The target is the Maltokinase N-terminal cap domain-containing protein from Brevibacterium.

Target sequence: MTESTGPEAAAGSAASAAAGAPAPSVAWPVRVTHDRAIAWLRRRVPGAAAVRAQLYHHPMLATSYEVRKRDGSASAHALVDLVGGRAYATEPWEHVAFVPLAEAEAACAAAISDPVRVLDDERGERAARDLVRSVLLRGRRLGPPGQLHPLREPLLFGKPNWWLTATKDGRPVEIILDGLTGRHYALTA

Starting minibinder: MILSLDKVFFRIAIDFFLSNKKIGETATLLIEDDDKIYELDVTKLGDGKYRIYKEGDKKKLEYLFYR

This is the structural model for those sequences.
């Protein structure tokens, strides 16, 4: 239950499998500004020095499907984490006004290299399809024969996060701040 | 199971956090949710997996993911 399954550890051993995978051309628009991220860090870690906020975009694949059922049809949605190699069945995402990634990065004072992918788009889409079928079979939502049709082309996008760094009492502080929700995930050494 | 988008984004942040760790390395992950701070020790495994050995930490992660 508490385990992540995916080819994360294979990043060093399967680097050639993801080599040449294109970077996202669009991004989910960031909601937390650079200055708000810095202000948050300074407030949360008093006395911190060398405070930086660096934006990165986590590559993800967004998919949606029409699902044929006994008594009609419905839609199903998945997002694929192309770095961690895992698909998630999700609520709808089609309403998001994705922006060009180059514009999103130009609007920010500091950007870093995006995380390295372990899945290309084809593997990501296959993982999404397999997951959606599995979820629907467990819920008995597929009619005979079970049919799952793409509603649109899979969308490769960057999910914005802030990599916050500082020094406190001579020790490094490293925090990931969600660029959309403002939730944070601190790292301690 | 269908996850809300914020839970998906939480999970991918953990994956990024662990991507630069060595297999067998344990790191302490601090998570703030609703002004509460949760601490849990996460151990990186091979093949893109991780494990939480402390039972209380497993429950913290389950609470954060499935509430």
């Amino acid at each position: 239950m508490t385990e992540s399954t995916g080819p994360e550890a294979a990043a060093g051993s399967a680097a050639s499998a993801a080599a040449g995978a294109p970077a996202p051309s669009v991004a989910w628009p960031v909601r937390v500004t650079h200055d708000r991220a810095i202000a948050w860090l300074r407030r949360r870690v008093p006395g911190a020095a060398a405070v930086r906020a660096q934006l990165y975009h986590h590559p993800m694949l967004a998919t949606s499907y029409e699902v044929r059922k006994r008594d009609g049809s419905a839609s199903a949605h998945a997002l694929v984490d192309l770095v961690g190699g895992r698909a998630y069945a999700t609520e709808p995402w089609e309403h998001v006004a994705f922006v060009p990634l180059a514009e999103a990065e130009a609007a920010c004072a500091a950007a870093i290299s995006d995380p390295v992918r372990v899945l290309d788009d084809e593997r990501g889409e296959r993982a999404a399809r397999d997951l959606v079928r599995s979820v629907l079979l467990r819920g008995r939502r597929l009619g005979p024969p079970g049919q799952l049709h793409p509603l649109r082309e899979p969308l490769l996008f960057g999910k914005p996060n802030w990599w916050l760094t500082a020094t406190k009492d001579g020790r490094p502080v490293e925090i990931i701040l969600d660029g959309l929700t403002g939730r944070h995930y601190a790292l301690t050494a | 199971m269908i996850l809300s988008l914020d839970k998906v984004f939480f999970r991918i942040a953990i994956d990024f956090f662990l991507s630069n760790k060595k297999i067998g390395e344990t790191a302490t992950l601090l998570i703030e949710d609703d002004d509460k701070i949760y601490e849990l020790d996460v151990t990186k495994l091979g093949d893109g997996k991780y494990r939480i050995y402390k039972e209380g930490d497993k429950k913290k992660l389950e609470y954060l993911f499935y509430r």

All structures and binding effects described here are predicted by computation, not measured in a laboratory.

## Variant 1: I52L

Binder Ile52 sits in a loop and makes no consistent contact with the target. What does I52L do?

Prediction: Predicted affinity is essentially unchanged, and the starting design stays. Leu52 also finds no lasting partner, so exchanging these similar side chains probably matters little.

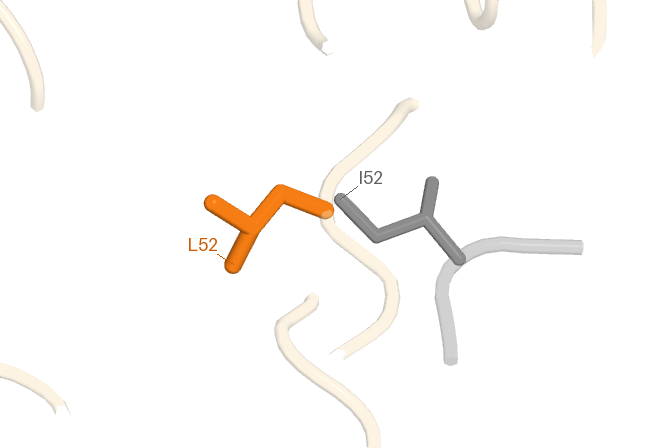
I52L, with the old binder laid onto the new pose and no target residue near enough to draw; close-ups show old side chains in gray, new ones in orange and target residues in blue. Here and below, any dashes link polar atoms that lie close in one sampled model; the text follows the consensus of the predictions, so the two can differ.

## Variant 2: I12T and F65L

Ile12, in the binder's first helix, rests against target His58, Met60, Asp81 and Lys159, while Phe65, in its second helix, has no regular target partner. How do I12T and F65L fare?

Prediction: Predicted affinity rises, making this the best design so far. Thr12 keeps those contacts except Lys159, and Leu65 stays unengaged. A small, polar threonine may suit this partly polar patch, though either substitution could be responsible.

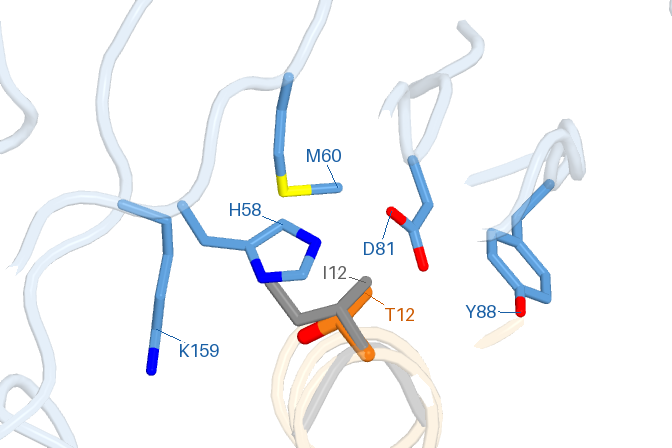
I12T among target His58, Met60, Asp81 and Lys159.

## Variant 3: L3F and T28S

Binder loop residue Leu3 touches target Tyr88 and shares a backbone hydrogen bond with Ala89. Thr28, in the binder's first strand, pairs its backbone with target Thr188. What follows from L3F with T28S?

Prediction: The variant is inferior by the score. Phe3 keeps the old contacts and adds a backbone bond to target Glu91, but Ser28 lets go. The binder shifts, losing the backbone bond from its Leu30 to target Ala186 and the salt bridge from its Glu32 to target Arg44. A loosened strand may be the cost.

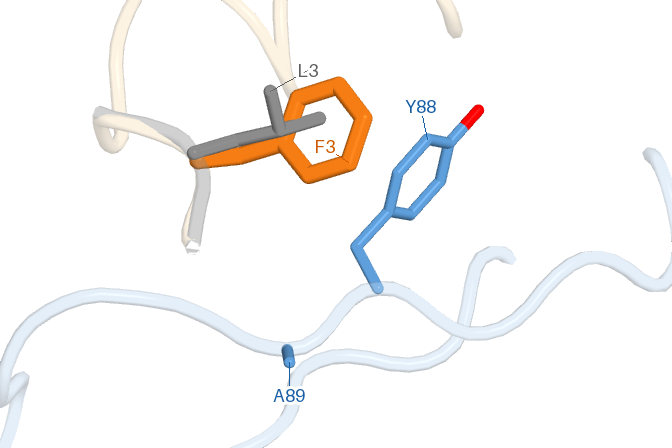
L3F beside target Tyr88 and Ala89.

## Variant 4: L5D

Early in the binder's first helix, Leu5 lies against target Trp28 and Glu91, with a backbone hydrogen bond to the latter. What does L5D bring?

Prediction: Predicted affinity falls sharply, and the binder can no longer be placed reliably. Aspartate probably removes useful hydrophobic packing while putting a negative charge beside Glu91.

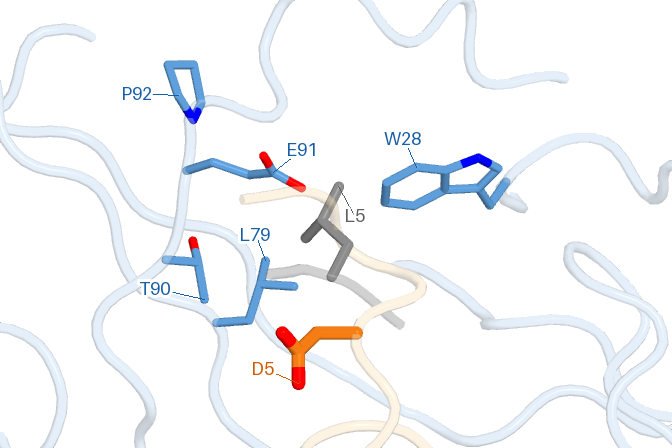
L5D, laid onto the earlier design's pose, near target Trp28, Leu79 and Glu91.

## Variant 5: I23M

Ile23 occupies a binder loop without a persistent target contact. Does I23M matter?

Prediction: Predicted affinity decreases. Met23 is similarly unengaged. Elsewhere, binder Val8 and Phe17 pick up target Leu79 and Glu174, respectively, while binder Leu30 loses its packing against target Ala186. These contacts do not explain the decline.

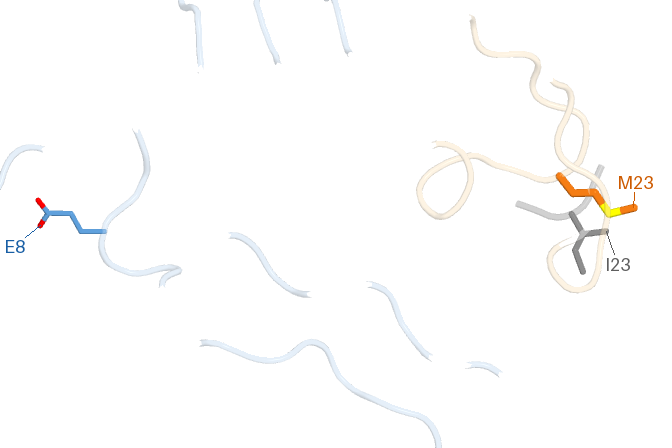
I23M near target Glu8.

## Variant 6: F9H and F17G

In the binder's first helix, Phe9 nestles among target Trp28, Met60, Leu79, Lys159 and Leu180, and Phe17 meets target Leu187. What happens with F9H and F17G?

Prediction: The pair is predicted to destabilize the complex severely, and no dependable binding arrangement emerges. Histidine is more polar than phenylalanine, while glycine removes a side chain and tends to weaken helices. Either could contribute.

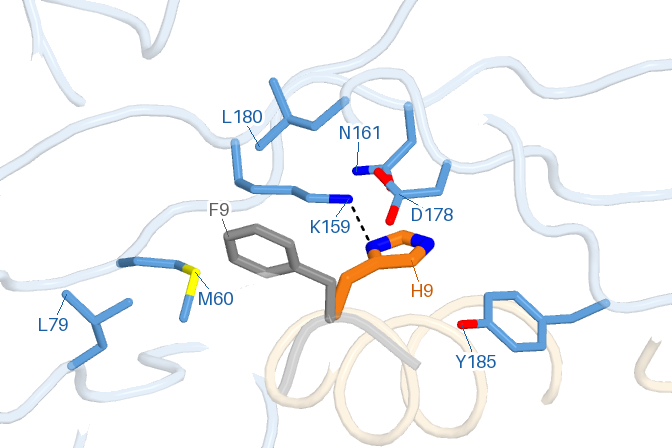
F9H with target Met60, Leu79, Lys159 and Leu180.

## Variant 7: L3Y

Binder Leu3 leans on target Tyr88 and bonds to the backbone of Ala89. How does L3Y compare?

Prediction: Predicted affinity falls. Tyr3 retains both contacts and adds a backbone bond to target Glu91, but the binder moves. The Phe3 variant also shifted, suggesting that an aromatic ring fits awkwardly here.

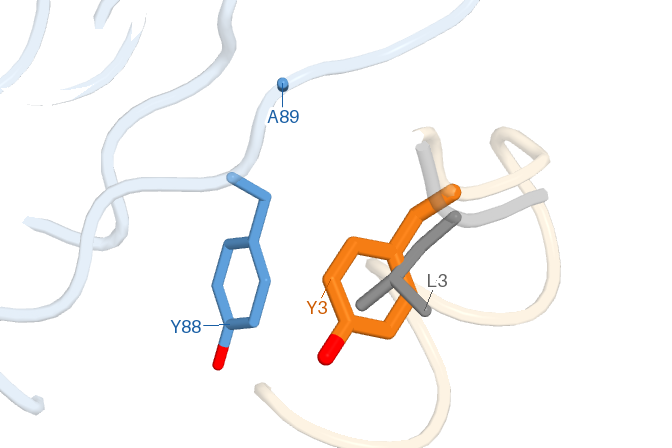
L3Y beside target Tyr88 and Ala89.

## Variant 8: I31V and E39L

Ile31, in the binder's first strand, only grazes target Tyr185, and Glu39, in its second, has no consistent target contact. What do I31V and E39L do?

Prediction: This variant is inferior by the score. Val31 brushes target His184 and Tyr185, Leu39 stays unengaged, and the binder shifts. The contacts offer no clear cause.

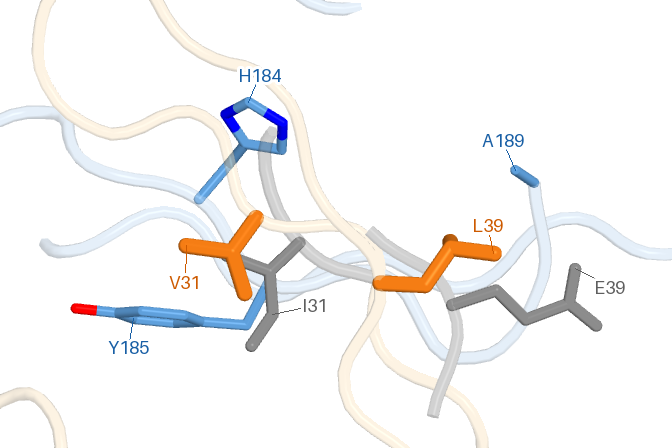
I31V and E39L, with target His184 and Tyr185.

## Variant 9: R11M and D15S

In the binder's first helix, Arg11 touches target Tyr88. Binder Asp15 contacts target Gly84 and forms a salt bridge with Arg86, while also pressing against the like-charged Asp81. What is the effect of R11M with D15S?

Prediction: Predicted affinity increases, and both substitutions are carried forward. Met11 keeps the Tyr88 contact, and Ser15 hydrogen-bonds to target His58 and Asp81. Binder Asp33 also gains a salt bridge with target Arg183. Trading charge repulsion for hydrogen bonds is a plausible benefit, although neither substitution is tested alone.

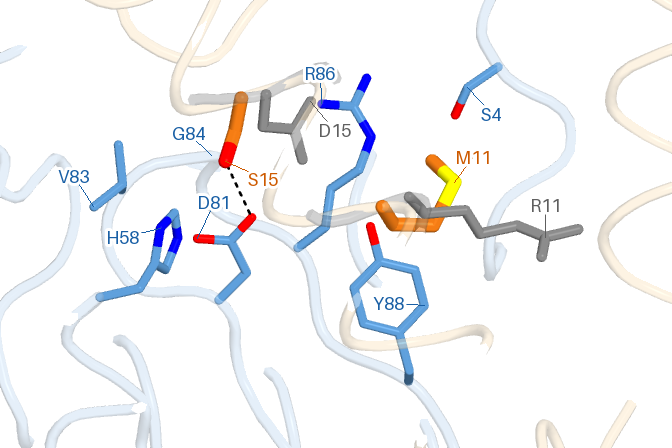
R11M and D15S with target His58, Asp81, Arg86 and Tyr88.

## Variant 10: F10Q and A13Q

Phe10 and Ala13, a turn apart on the binder's first helix, both lie against target Tyr185. How do F10Q and A13Q fare?

Prediction: Together they are predicted to destabilize the complex. Both glutamines touch Tyr185, and Gln13 also bonds to its backbone and reaches target Ile176. However, the binder shifts and its Thr28 loses the backbone bond to target Thr188. Glutamine may be too bulky for alanine's place, or a poor replacement for phenylalanine's ring.

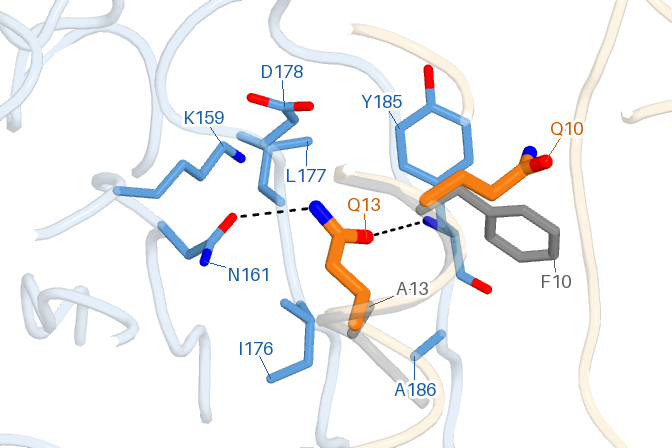
F10Q and A13Q near target Ile176 and Tyr185.

## Variant 11: L3K and Y66F

Binder Leu3 contacts target Tyr88 and Ala89, whereas Tyr66, in the binder's second helix, has no lasting target partner. What comes of L3K with Y66F?

Prediction: Predicted affinity decreases. Lys3 preserves leucine's contacts, and Phe66 adds none. The cost may lie elsewhere, since binder Asp6 loses a salt bridge with target Arg183 and binder Ser15 loses its hydrogen bond to target His58.

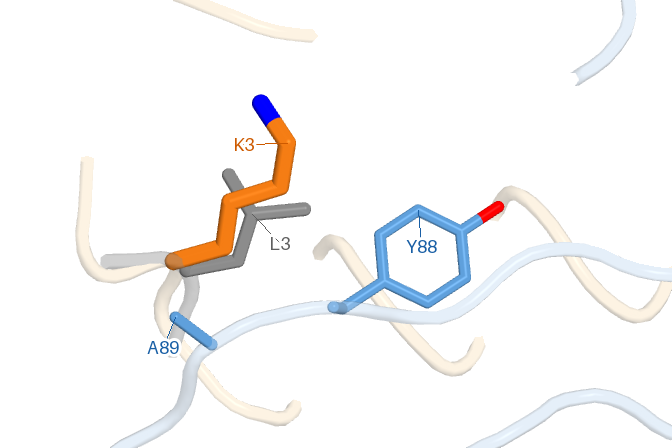
L3K beside target Tyr88 and Ala89.

## Variant 12: M1E and R51Y

The binder's terminal Met1 lightly brushes target Ala89 and Arg138. Arg51, in its third strand, makes no regular target contact. What do M1E and R51Y change?

Prediction: By the score, the variant is inferior to the best design so far. Glu1 grazes only Ala89, and Tyr51 stays unengaged. Such marginal contacts leave the result unexplained.

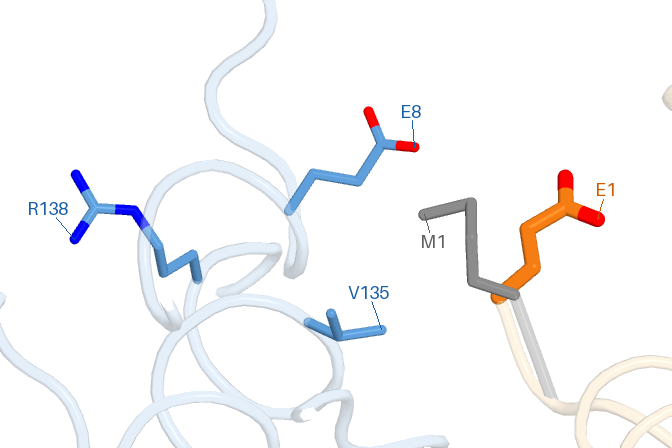
M1E with target Glu8, Val135 and Arg138.

## Variant 13: F9L

The ring of binder Phe9 sits among target Trp28, Met60, Lys159 and Leu180. What does F9L do?

Prediction: Predicted affinity falls steeply. Leu9 still reaches Trp28 and Lys159 but loses Met60 and Leu180. Hydrophobicity alone seems insufficient, and this pocket probably needs a side chain that is both large and nonpolar.

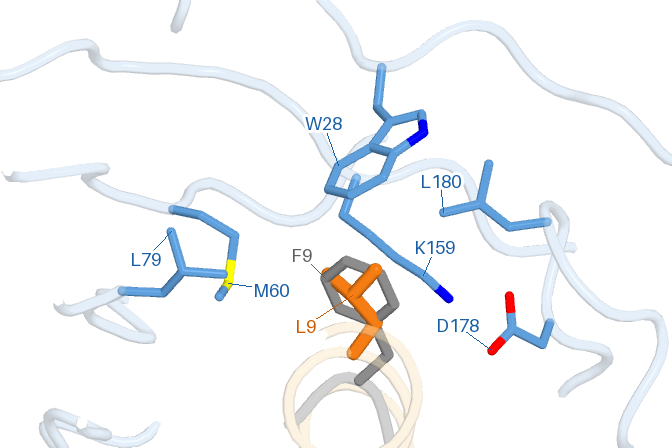
F9L among target Trp28, Met60, Lys159 and Leu180.

## Variant 14: T12S and Y50T

Binder Thr12 touches target His58, Met60 and Asp81, and Tyr50, in the binder's third strand, rests on target Arg86. How do T12S and Y50T compare?

Prediction: Predicted affinity holds about level, and neither substitution is kept. Ser12 retains only His58, and Thr50 disengages. The lost contacts may contribute little, or the two changes may offset each other.

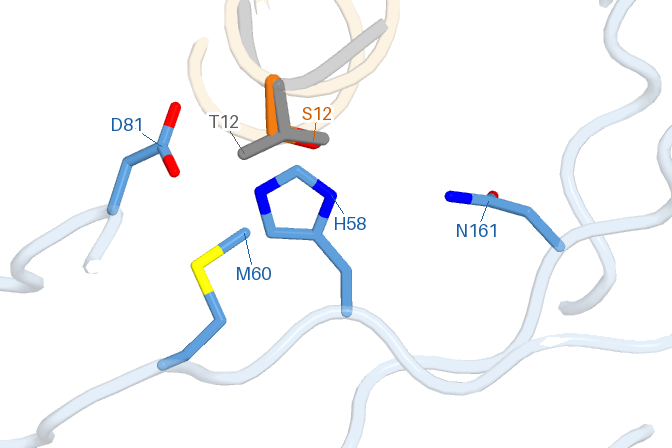
T12S near target His58, Met60 and Asp81.

## Variant 15: E32Q

Glu32, in the binder's first strand, forms a salt bridge with target Arg44 and both touches and hydrogen-bonds to target His184. What happens with E32Q?

Prediction: The substitution is predicted to destabilize the complex. Gln32 keeps both His184 interactions but loses the salt bridge. Glutamine is nearly the same size as glutamate, so the missing charge is the likely cause, though binder Phe17 also loses some packing.

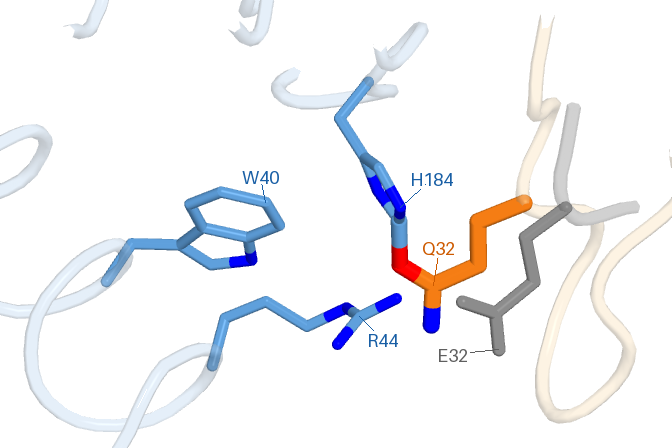
E32Q with target Trp40, Arg44 and His184.

## Variant 16: V8W and E32D

Val8, in the binder's first helix, contacts target Leu79, Tyr88 and Thr90, while binder Glu32 engages target Arg44 and His184. What follows from V8W with E32D?

Prediction: The variant is far inferior by the score. Trp8 adds target Met60, Asp32 holds His184 but loses Arg44, and binder Leu5 separates from target Glu91. Tryptophan may crowd the helix, and the shorter acid may struggle to serve both partners.

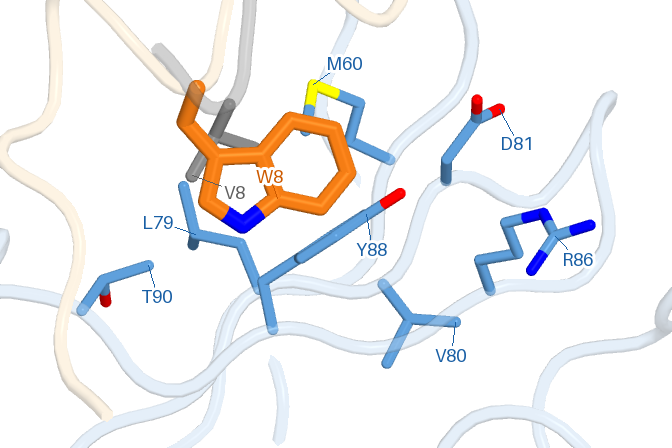
V8W among target Met60, Leu79, Tyr88 and Thr90.

## Variant 17: N20K

Asn20, at the end of the binder's first helix, has no persistent target contact. Does N20K matter?

Prediction: N20K is predicted to stabilize the complex and joins the best design so far. Lys20 lies against target Trp163. Its longer chain probably reaches an aromatic surface that asparagine cannot, and positive charges often sit favorably near such rings.

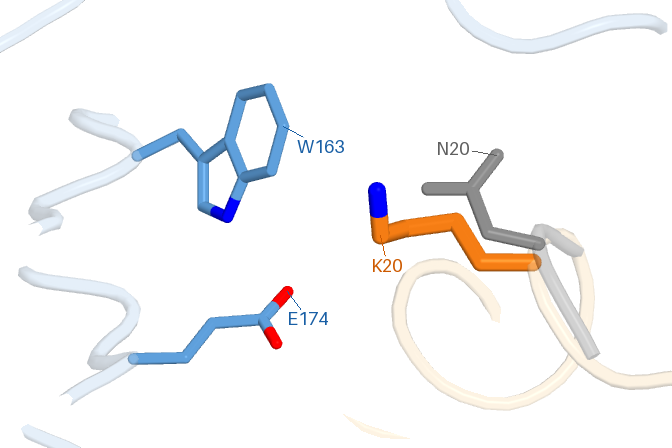
N20K with target Trp163 and Glu174.

## Variant 18: L30A and E32D

In the binder's first strand, Leu30 pairs its backbone with target Ala186 and touches Thr188. Binder Glu32 links target Arg44 and His184. How do L30A and E32D fare?

Prediction: Predicted affinity decreases greatly. Ala30 keeps the backbone bond but loses Thr188. Asp32 retains the Arg44 salt bridge and touches His184, but no longer hydrogen-bonds to it. Shorter side chains probably weaken the strand's grip, though their separate effects are unknown.

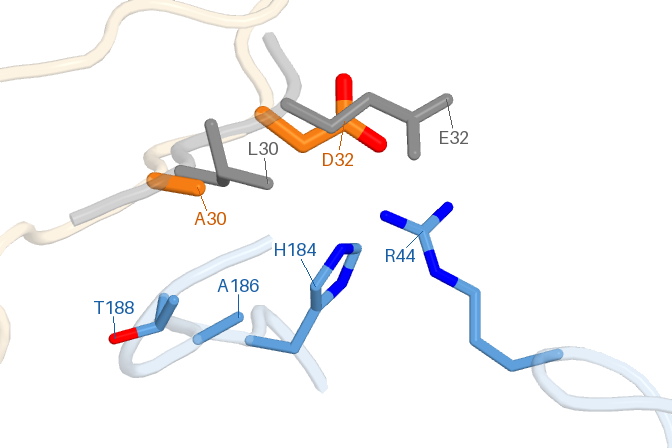
L30A and E32D with target Arg44, His184, Ala186 and Thr188.

## What the target wants

The best design overall carries R11M, I12T, D15S, N20K and F65L, and is far superior to the start by the score.

Final sequence: MILSLDKVFFMTAISFFLSKKKIGETATLLIEDDDKIYELDVTKLGDGKYRIYKEGDKKKLEYLLYR

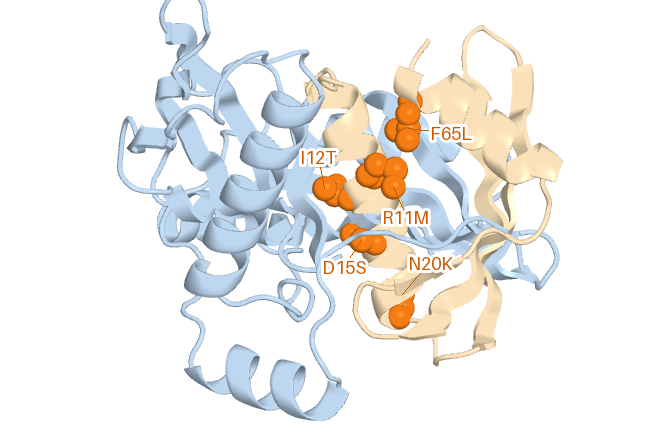
The whole final complex, with the target pale blue, the binder pale orange and side chains that differ from the start as orange spheres.

The predictions favor a binder helix with hydrophobic anchors, most clearly Leu5 against target Trp28 and Phe9 in the pocket lined by target Trp28, Met60 and Leu180. Binder Phe10, Ala13, Phe16 and Phe17 extend this face over the target's Ile176 and Tyr185 region, though their individual contributions are untested. Near target His58 and Asp81, the favored design has small, neutral, polar residues at binder positions 12 and 15, each introduced alongside another substitution. Lysine at position 20 extends the interface to target Trp163.

Beside the helix, the predictions favor a binder strand whose Thr28 and Leu30 pair with the target backbone at Thr188 and Ala186. Glutamate suits position 32, apparently offering both the charge and the length to engage target Arg44 and His184 fully.

On the binder, the predictions argue against an aromatic ring at position 3, aspartate at 5, a smaller side chain at 9, methionine at 23 and removing the charge at 32. With less certainty, because the substitutions come in pairs, they also disfavor extra bulk at 8 or 13 and shorter side chains at 17, 30 or 32.